# Mutations in a nanobody designed against a phage DUF551 protein

The target was a DUF551 domain-containing protein from an unclassified Caudoviricetes phage, with this sequence: MDKWISTSDRLPEPEKEVLAFCRTRGGVDYSCVAIYIAPGTPREESTINWDCDACRYDDERDECFVVPGWYEMLKNWDEYVCVGIEDDVTHWMELPEVPEEGKNGRG

The starting binder was a nanobody (VHH): EVQLVESGGGVVQPGGSLRLSCVASRIIVEYSVMAWYRQTPGNQRDWLATILGDSPPIYADSVKGRFTVSRDNAKNTVYLQMNSLRPEDTALYYCRDLLNNYWGQGTLVTVSS

Modelled complex:
């Protein structure tokens, strides 16, 4: 748990991929790559604007907003899909940075 | 695209040990987020462990203390050392790249008398 950050302490920068630690209602833990969507995120300004199921109409603002919460990032060869996480996201951690030398592979 | 190839599965007696390997191509496992899962027939794949960067690996409670994930960066390989095996550990074991969402084909582990 050295680098885990509790979601009760702070949330990550919105829209940034992180490693999330999740717990189902049955008490099963797992980890996944996820993003956090902050309240009030307009559909057109979000990385998941193409997922209509994640959006709701707001009568007061007369526009659509992404439902705030956590979304699992599922990247396939033929599509990118964000799936809302209904389980409890209790912790998150930063993904690793890729060093310049590691990226080139020369030693 | 990413390719992940698991190996090392087999038949082992209860209390025994096995070491699984996952060899990756087209990614560098050191800079990705690598995980192990297992699946029994008719059930969803269960997450077991995740390794990323220089952080200590994280484990599901069901395998904590018995399973150890490690990585050999020179061979671009992730390992799952399984000790104190039980019949309920019988499953098809998968390696997964969480960043790119690629799965291996799996390697079968059978724990039986």
């Amino acid at each position: 748990m050295d680098k885990w950050i509790s979601t009760s302490d702070r949330l990550p920068e919105p829209e940034k991929e992180v490693l999330a630690f999740c717990r189902t209602r049955g008490g099963v833990d797992y980890s996944c790559v996820a993003i956090y969507i902050a309240p009030g995120t307009p559909r057109e300004e979000s990385t998941i604007n193409w997922d209509c199921d994640a959006c709701r109409y707001d009568d007061e603002r007369d526009e659509c907003f992404v439902v705030p919460g956590w979304y699992e990032m599922l990247k396939n060869w033929d599509e990118y899909v964000c799936v809302g996480i209904e389980d409890d996201v209790t912790h998150w951690m930063e993904l690793p940075e890729v060093p310049e030398e590691g990226k080139n592979g020369r030693g | 695209e990413v390719q992940l190839v698991e190996s090392g599965g087999g038949v082992v007696q209860p209390g025994g040990s096995l070491r699984l390997s996952c060899v990756a191509s087209r990614i560098i496992v050191e800079y990705s987020v690598m995980a192990w899962y297992r699946q029994t027939p008719g059930n969803q794949r269960d997450w077991l462990a995740t390794i990323l960067g220089d952080s200590p690996p994280i484990y599901a409670d069901s395998v904590k203390g018995r399973f150890t994930v490690s990585r050999d960066n020179a061979k671009n390989t992730v390992y799952l050392q399984m000790n104190s095996l039980r019949p309920e550990d019988t499953a098809l074991y998968y390696c997964r790249d969480l960043l790119n969402n690629y799965w291996g084909q799996g390697t079968l582990v059978t724990v039986s008398s």

Both chains are numbered sequentially, without an antibody numbering scheme. All structures and binding effects described here were predicted by computation, not measured.

The site spanned several target strands and adjoining loops. In the starting model, binder W47, L52, I58 and L99 covered a largely hydrophobic surface that included target W4, L19, F21, V33, M93 and L95. Binder W47 and T50 hydrogen-bonded to target S31, and binder R96 formed a salt bridge with target E72. The starting design was the first incumbent, the best design so far, from which each mutant was made and against which it was compared.

## 1. V33→Y

V33→Y was predicted to destabilize the complex greatly. In CDR1, the valine had only grazed target L19, L95 and P96, and the mutant had no reliable bound arrangement. Tyrosine adds a large ring and a hydroxyl, which this nonpolar patch may have been unable to accommodate.

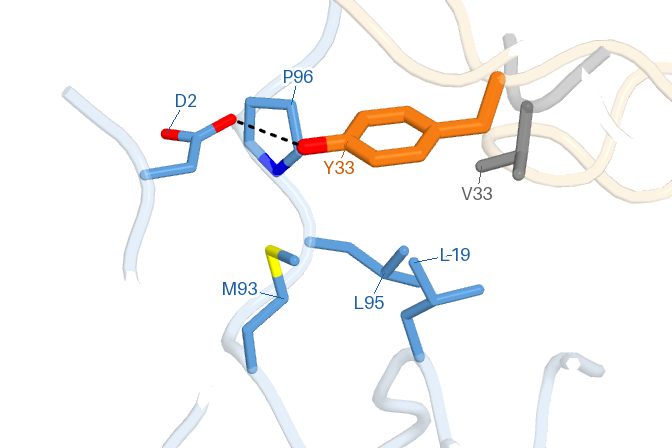
Binder V33→Y near target L19, L95 and P96, with the old side chain in gray, the new one in orange and target residues in blue. Here and below, any dashes link polar atoms that lie close in one sampled model; the text follows the consensus of the predictions, so the two can differ.

## 2. L98→I

L98→I left predicted affinity far lower. This CDR3 leucine had lightly touched target L19, S31 and V33, whereas the isoleucine mutant could not be placed with confidence. Such faint contacts did not explain the size of the loss. Isoleucine branches closer to the backbone, so an altered loop shape was one possibility.

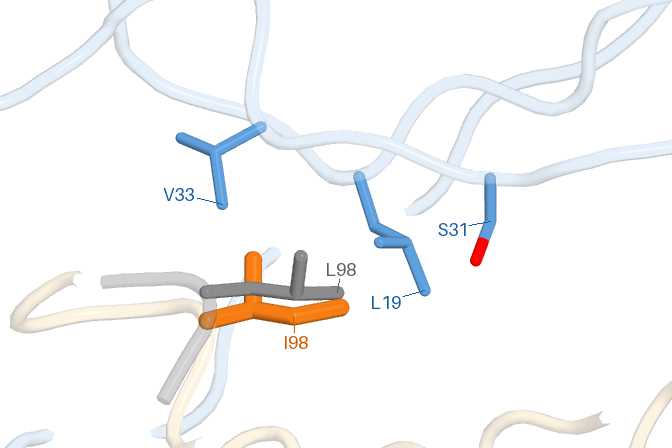
Binder L98→I near target L19, S31 and V33.

## 3. I27→V, I28→D and S55→E

Modeled together, I27→V, I28→D and S55→E appeared to enhance binding. In CDR1, I27 had made no lasting contact and I28 had only brushed target G102. Now V27 formed a backbone-to-backbone hydrogen bond with target R106, and D28 lay against that arginine. In CDR2, S55 had skimmed target K3 and M93, while the longer, acidic E55 packed against K3 and formed a salt bridge with it. Binder N101 also gained contact with target L74.

Placing acids beside basic residues plausibly helped, although no single mutation could be credited. This mutant became the incumbent.

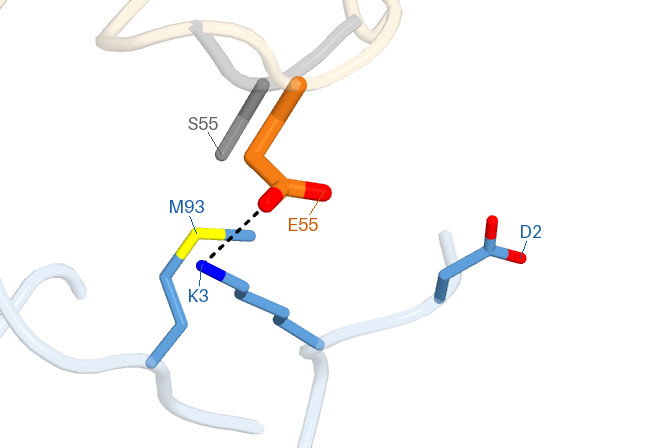
Binder S55→E near target D2, K3 and M93.

## 4. V27→I

The reversion V27→I was a neutral change in the predictions, and V27 was retained. Isoleucine lost the backbone hydrogen bond to target R106 and made no consistent contact in its place. That bond therefore seemed to matter little, pointing to positions 28 and 55 as likelier sources of the previous gain.

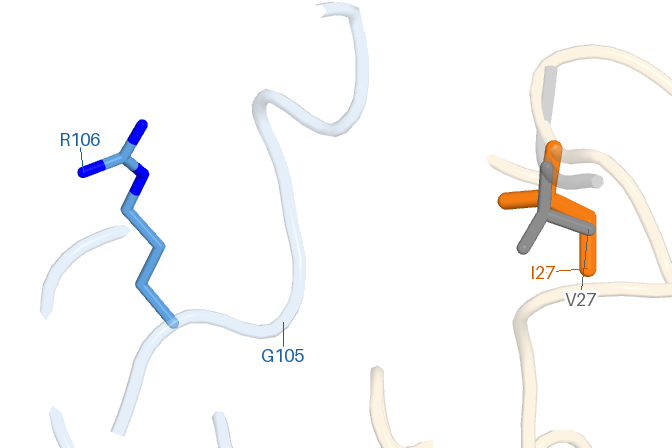
Binder V27→I near target G105 and R106.

## 5. R26→F, Y31→W and L99→F

The mutant carrying R26→F, Y31→W and L99→F was expected to bind far less strongly than the incumbent. In CDR1, R26 had shared a backbone hydrogen bond with target R106, and Y31 had rested on target P99. In CDR3, L99 had packed against target V33 and L95. No dependable complex emerged with the new aromatic side chains, and this mutant alone could not show which was responsible.

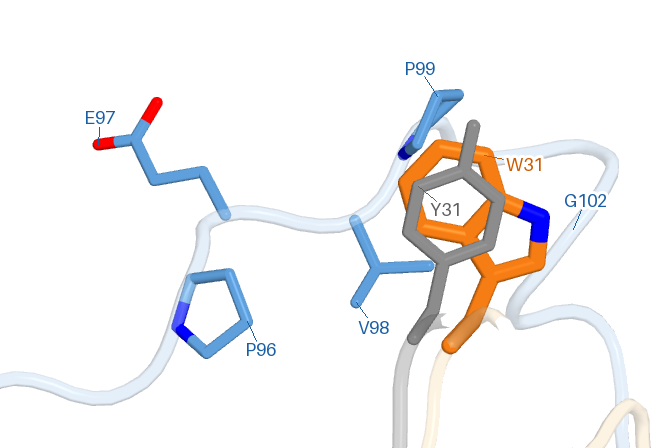
Binder Y31→W near target P96, E97, V98 and P99.

## 6. Y31→W

On its own, Y31→W left the computed stability of the complex essentially unchanged. The larger indole extended the contact from target P99 to E97 and V98. Elsewhere, binder E55 gained packing against target M93 but lost its salt bridge to K3. Either aromatic ring apparently suited this proline-containing loop, making tryptophan an unlikely sole cause of the preceding loss. Y31 was kept.

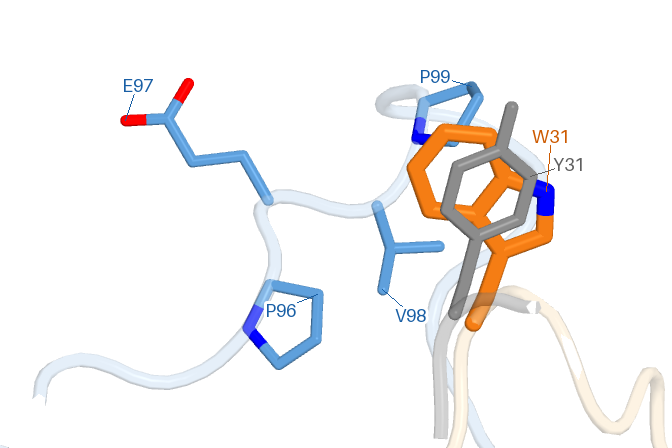
Binder Y31→W beside target residues P96 to P99.

## 7. V27→T, T50→P and N101→K

With V27→T, T50→P and N101→K, predicted affinity fell sharply and the binder's placement became uncertain. In the incumbent, V27 had bonded to the backbone of target R106, and T50 in CDR2 had hydrogen-bonded to target S31. N101 in CDR3 had packed against target L74 and K75 and bonded to the K75 backbone. Proline was a reasonable suspect, since it lacks both a hydroxyl and a backbone NH and can distort a strand, but its effect was not isolated.

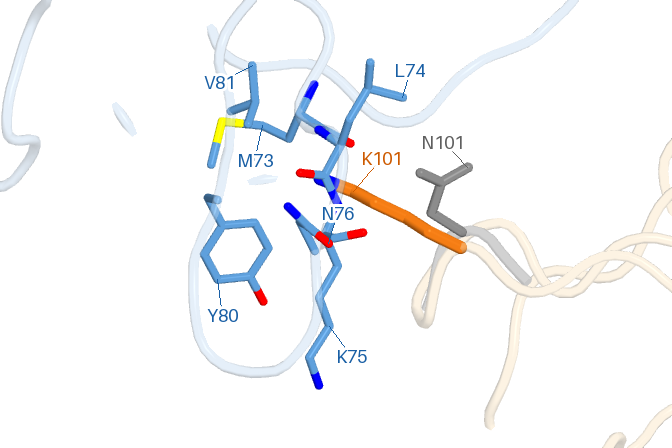
Binder N101→K near target M73, L74, K75 and Y80, with the mutant superimposed on the earlier design's pose.

## 8. L99→F

Modeled alone, L99→F appeared to impair binding severely. Leucine had fitted against target V33 and L95, but phenylalanine yielded no credible binding geometry. Both are hydrophobic, so the larger, rigid ring was probably a poor match in shape. This mutation could by itself have accounted for the result of mutant 5.

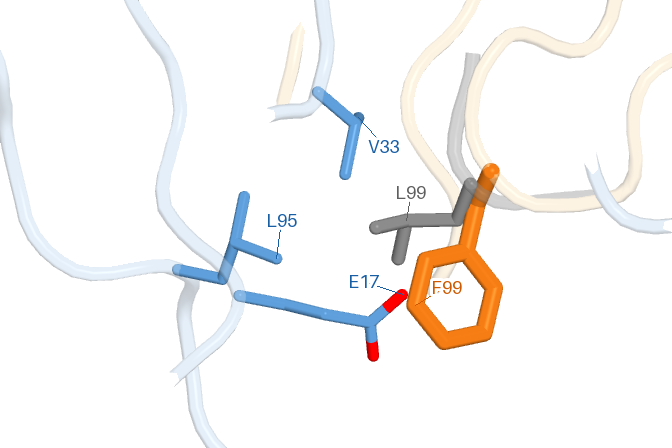
Binder L99→F near target E17, V33 and L95.

## 9. V27→H, E55→R and N101→Y

The combination of V27→H, E55→R and N101→Y was a major predicted setback. The original residues had engaged target R106, K3, and L74 and K75, respectively, and the mutant had no well-defined position on the target. Arginine put a positive charge where glutamate had paired with target K3, which may have caused repulsion. The added bulk at binder positions 27 and 101 could also have contributed.

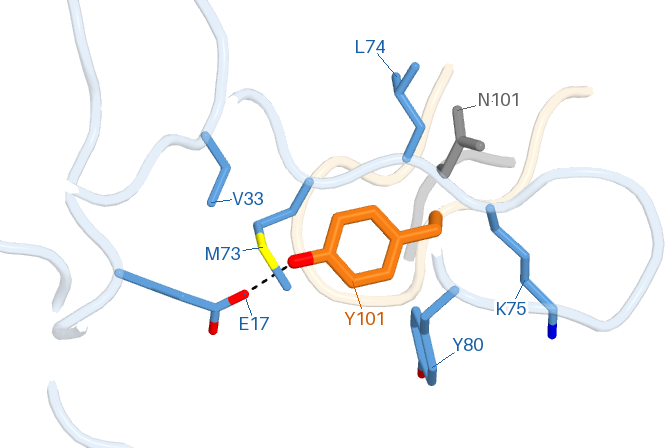
Binder N101→Y near target E17, M73, L74, K75 and Y80.

## 10. R26→L, L52→F and L99→I

The R26→L, L52→F and L99→I mutant was computed to bind much more weakly than the incumbent, with no trustworthy model of its interface. Binder R26 had bonded to the backbone of target R106, L52 in CDR2 had packed against target L19, M93 and P96, and L99 had met target V33 and L95. A ring at position 52 or different branching at 99 might have disturbed this hydrophobic fit, but the effects could not be separated.

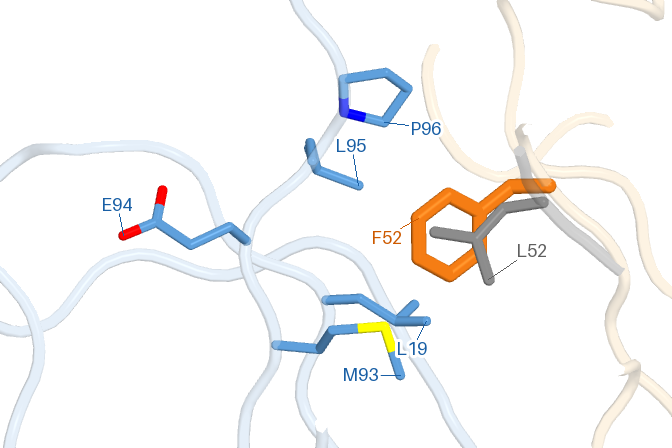
Binder L52→F near target L19, M93, L95 and P96.

## 11. L52→V

L52→V was predicted to stabilize the complex. Valine preserved the packing against target L19, M93 and P96, and binder V33 now packed against target L19 as well. The shorter side chain may have let CDR1 and CDR2 settle more closely on their shared hydrophobic patch. This mutant became the incumbent.

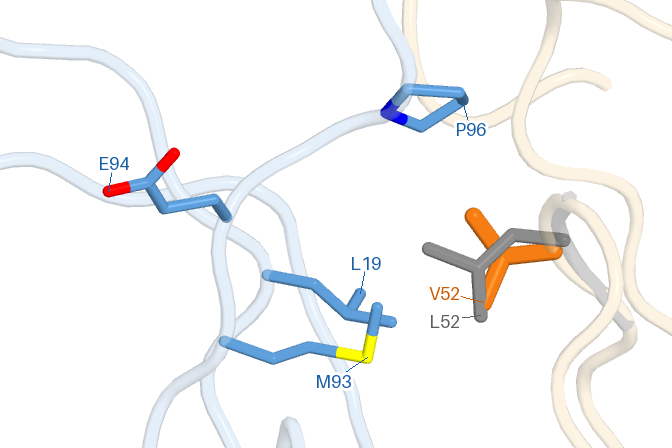
Binder L52→V near target L19, M93 and P96.

## 12. S32→G, V52→F and E55→S

Together, S32→G, V52→F and E55→S left expected affinity far lower, and no convincing complex formed. S32 in CDR1 had no persistent target contact, though glycine could have loosened the loop. Phenylalanine added bulk where valine had met target L19, M93 and P96. Serine removed the charge and reach with which E55 had paired with target K3 and packed against M93. Phenylalanine at position 52 had now appeared in two poor mutants, though never alone.

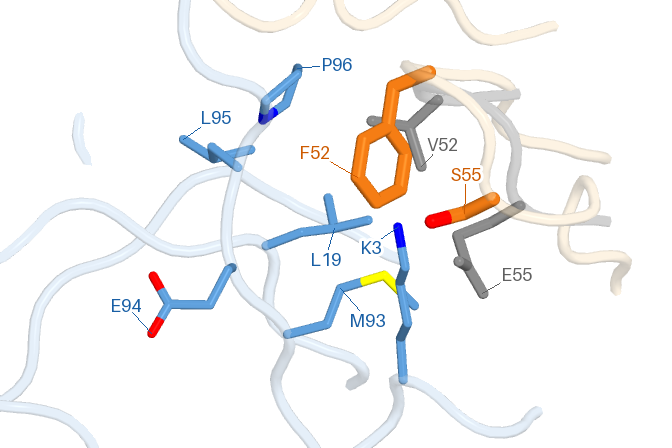
Binder V52→F and E55→S near target K3, L19, M93 and P96.

## 13. R26→F, D28→E and L99→V

In the model, R26→F, D28→E and L99→V jointly appeared to enhance binding. By this stage, binder R26 and D28 only brushed the target's C-terminal tail around G105 and R106. F26 made no regular contact, and E28 just reached target N104 and G105. Where L99 had packed against target V33 and L95, V99 merely grazed target V33 and K75.

The contacts did not explain the gain. A smaller residue at position 99 may have eased crowding, but this was not tested separately. All three mutations passed into the new incumbent.

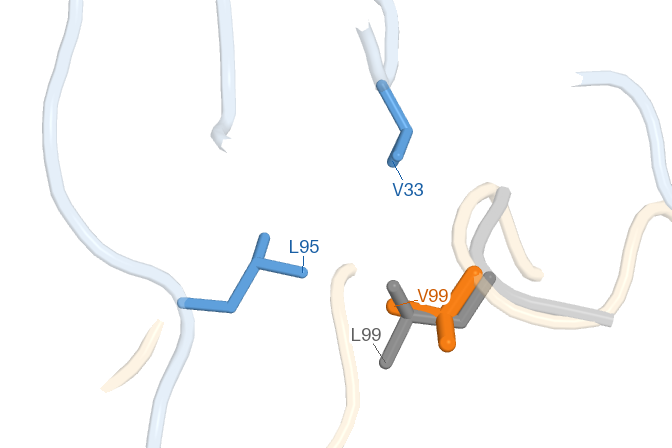
Binder L99→V near target V33 and L95.

## 14. T50→H, I58→L and N101→K

The set T50→H, I58→L and N101→K was a predicted improvement. In CDR2, histidine kept threonine's hydrogen bond to target S31 and added packing against target W4 and S31, while L58 covered target W4 and F21 as isoleucine had. In CDR3, N101 had packed against target K75 and bonded to its backbone. The longer lysine lost that bond but lay along target M73, K75 and Y80 and formed a salt bridge with target E17.

Elsewhere, binder V99 packed against target L95, and binder Y102 hydrogen-bonded to target K75. Binder W47 lost its packing with target F21, and E55 lost a hydrogen bond to the target K3 backbone.

The new charge pair and the histidine packing were both plausible contributors. Lysine's presence here also strengthened the suspicion against proline in mutant 7. This mutant became the incumbent.

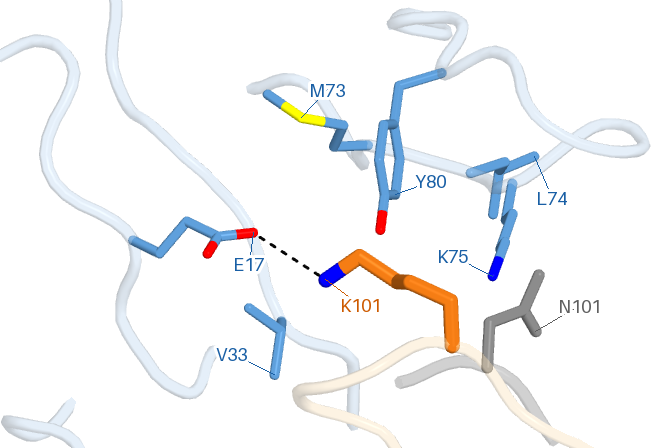
Binder N101→K near target E17, M73, K75 and Y80.

## 15. E55→A, V99→F and K101→N

The mutant with E55→A, V99→F and K101→N was predicted to bind far less strongly than the incumbent, and its orientation on the target was unresolved. Alanine shortened the side chain that had packed against target K3 and M93, and asparagine could not reproduce lysine's salt bridge to target E17. Phenylalanine replaced the valine against target L95. Given mutant 8, that ring was a likely contributor, though not necessarily the only one.

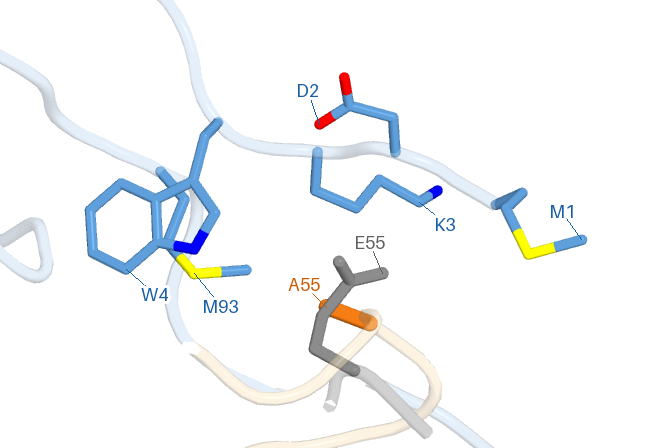
Binder E55→A near target K3, W4 and M93.

## 16. Y31→W, H50→T and V99→F

Y31→W, H50→T and V99→F together greatly destabilized the modeled complex. W31 added target V98 to the contact with P99, and F99 touched target E17 as well as L95. T50 retained the hydrogen bond to target S31 but lost histidine's packing against W4 and S31. That loss may have mattered, as may a nonpolar ring beside the glutamate that had paired with binder K101. Touching more target residues at positions 31 and 99 evidently did not compensate.

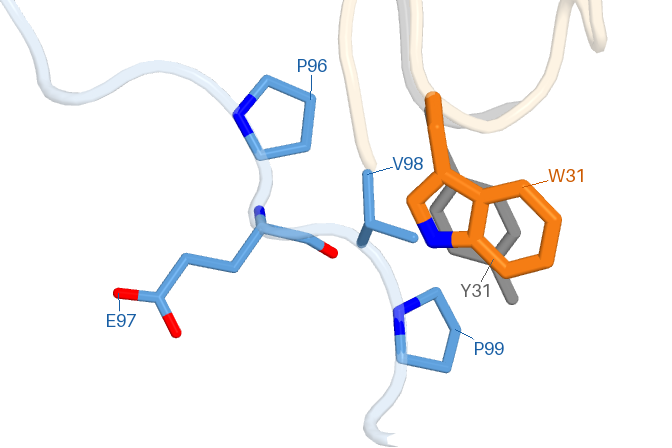
Binder Y31→W alongside target P96, E97, V98 and P99.

## 17. Y31→W

Y31→W alone left predicted affinity about where it was. Tyrosine had packed against target P99, and tryptophan reached V98 too, again without evident benefit. This suggested that the loss in mutant 16 arose at position 50, position 99 or both. The incumbent was retained.

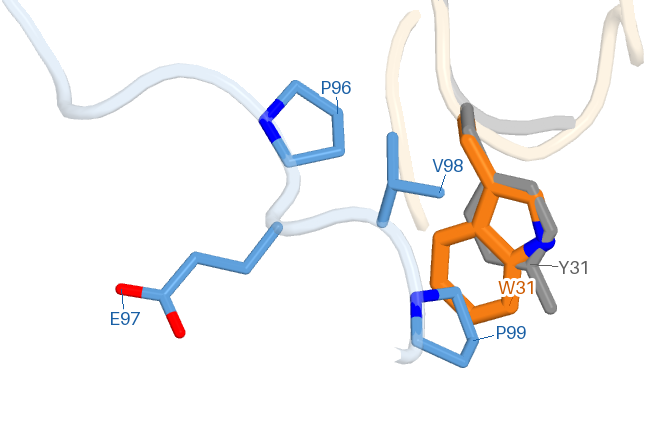
Binder Y31→W next to the target loop from P96 to P99.

## The final design and the target's preferences

Mutant 14 was the best design overall. It had a confidently modeled interface and was predicted to bind far better than the start, from which it differed by R26→F, I27→V, I28→E, T50→H, L52→V, S55→E, I58→L, L99→V and N101→K.

Its sequence was: EVQLVESGGGVVQPGGSLRLSCVASFVEVEYSVMAWYRQTPGNQRDWLAHIVGDEPPLYADSVKGRFTVSRDNAKNTVYLQMNSLRPEDTALYYCRDLVNKYWGQGTLVTVSS

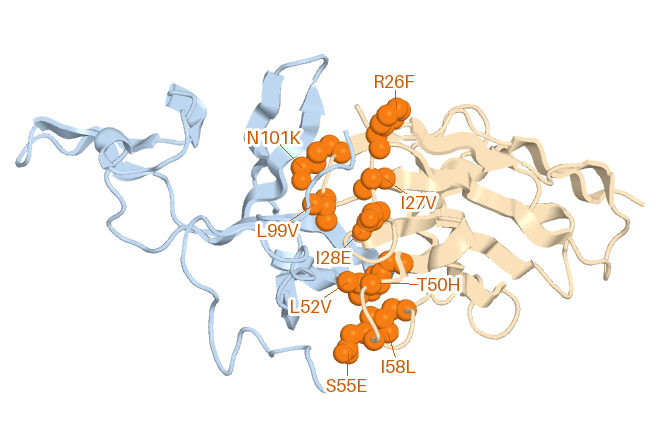
The whole final complex, with the target in pale blue, the binder in pale orange and side chains that differ from the start as orange spheres.

The predictions favored compact aliphatic side chains over the target's hydrophobic center: valine at binder positions 33 and 52 against target L19, M93 and P96, and valine at 99 against target L95. Only the gain from V52 was isolated. Binder W47 and H50 combined ring packing with hydrogen bonds to target S31, and L58 covered target W4 and F21.

Around this center, the favored designs matched the target's charges, with binder K101 at target E17, R96 at E72 and E55 beside K3, although that last salt bridge did not persist. Binder Y102 added a hydrogen bond to target K75. Binder D61 remained near the like-charged target D29, and neither it, W47 nor R96 was varied. Tyrosine and tryptophan served about equally at position 31, and the backbone bond from position 27 to the target's tail seemed dispensable.

The predictions most clearly disfavored tyrosine at 33, isoleucine at 98 and phenylalanine at 99, each damaging alone. Phenylalanine at 52, proline at 50 and replacements for E55 were also suspect, but occurred only alongside other mutations. Overall, the models favored a close fit and complementary charge over added bulk.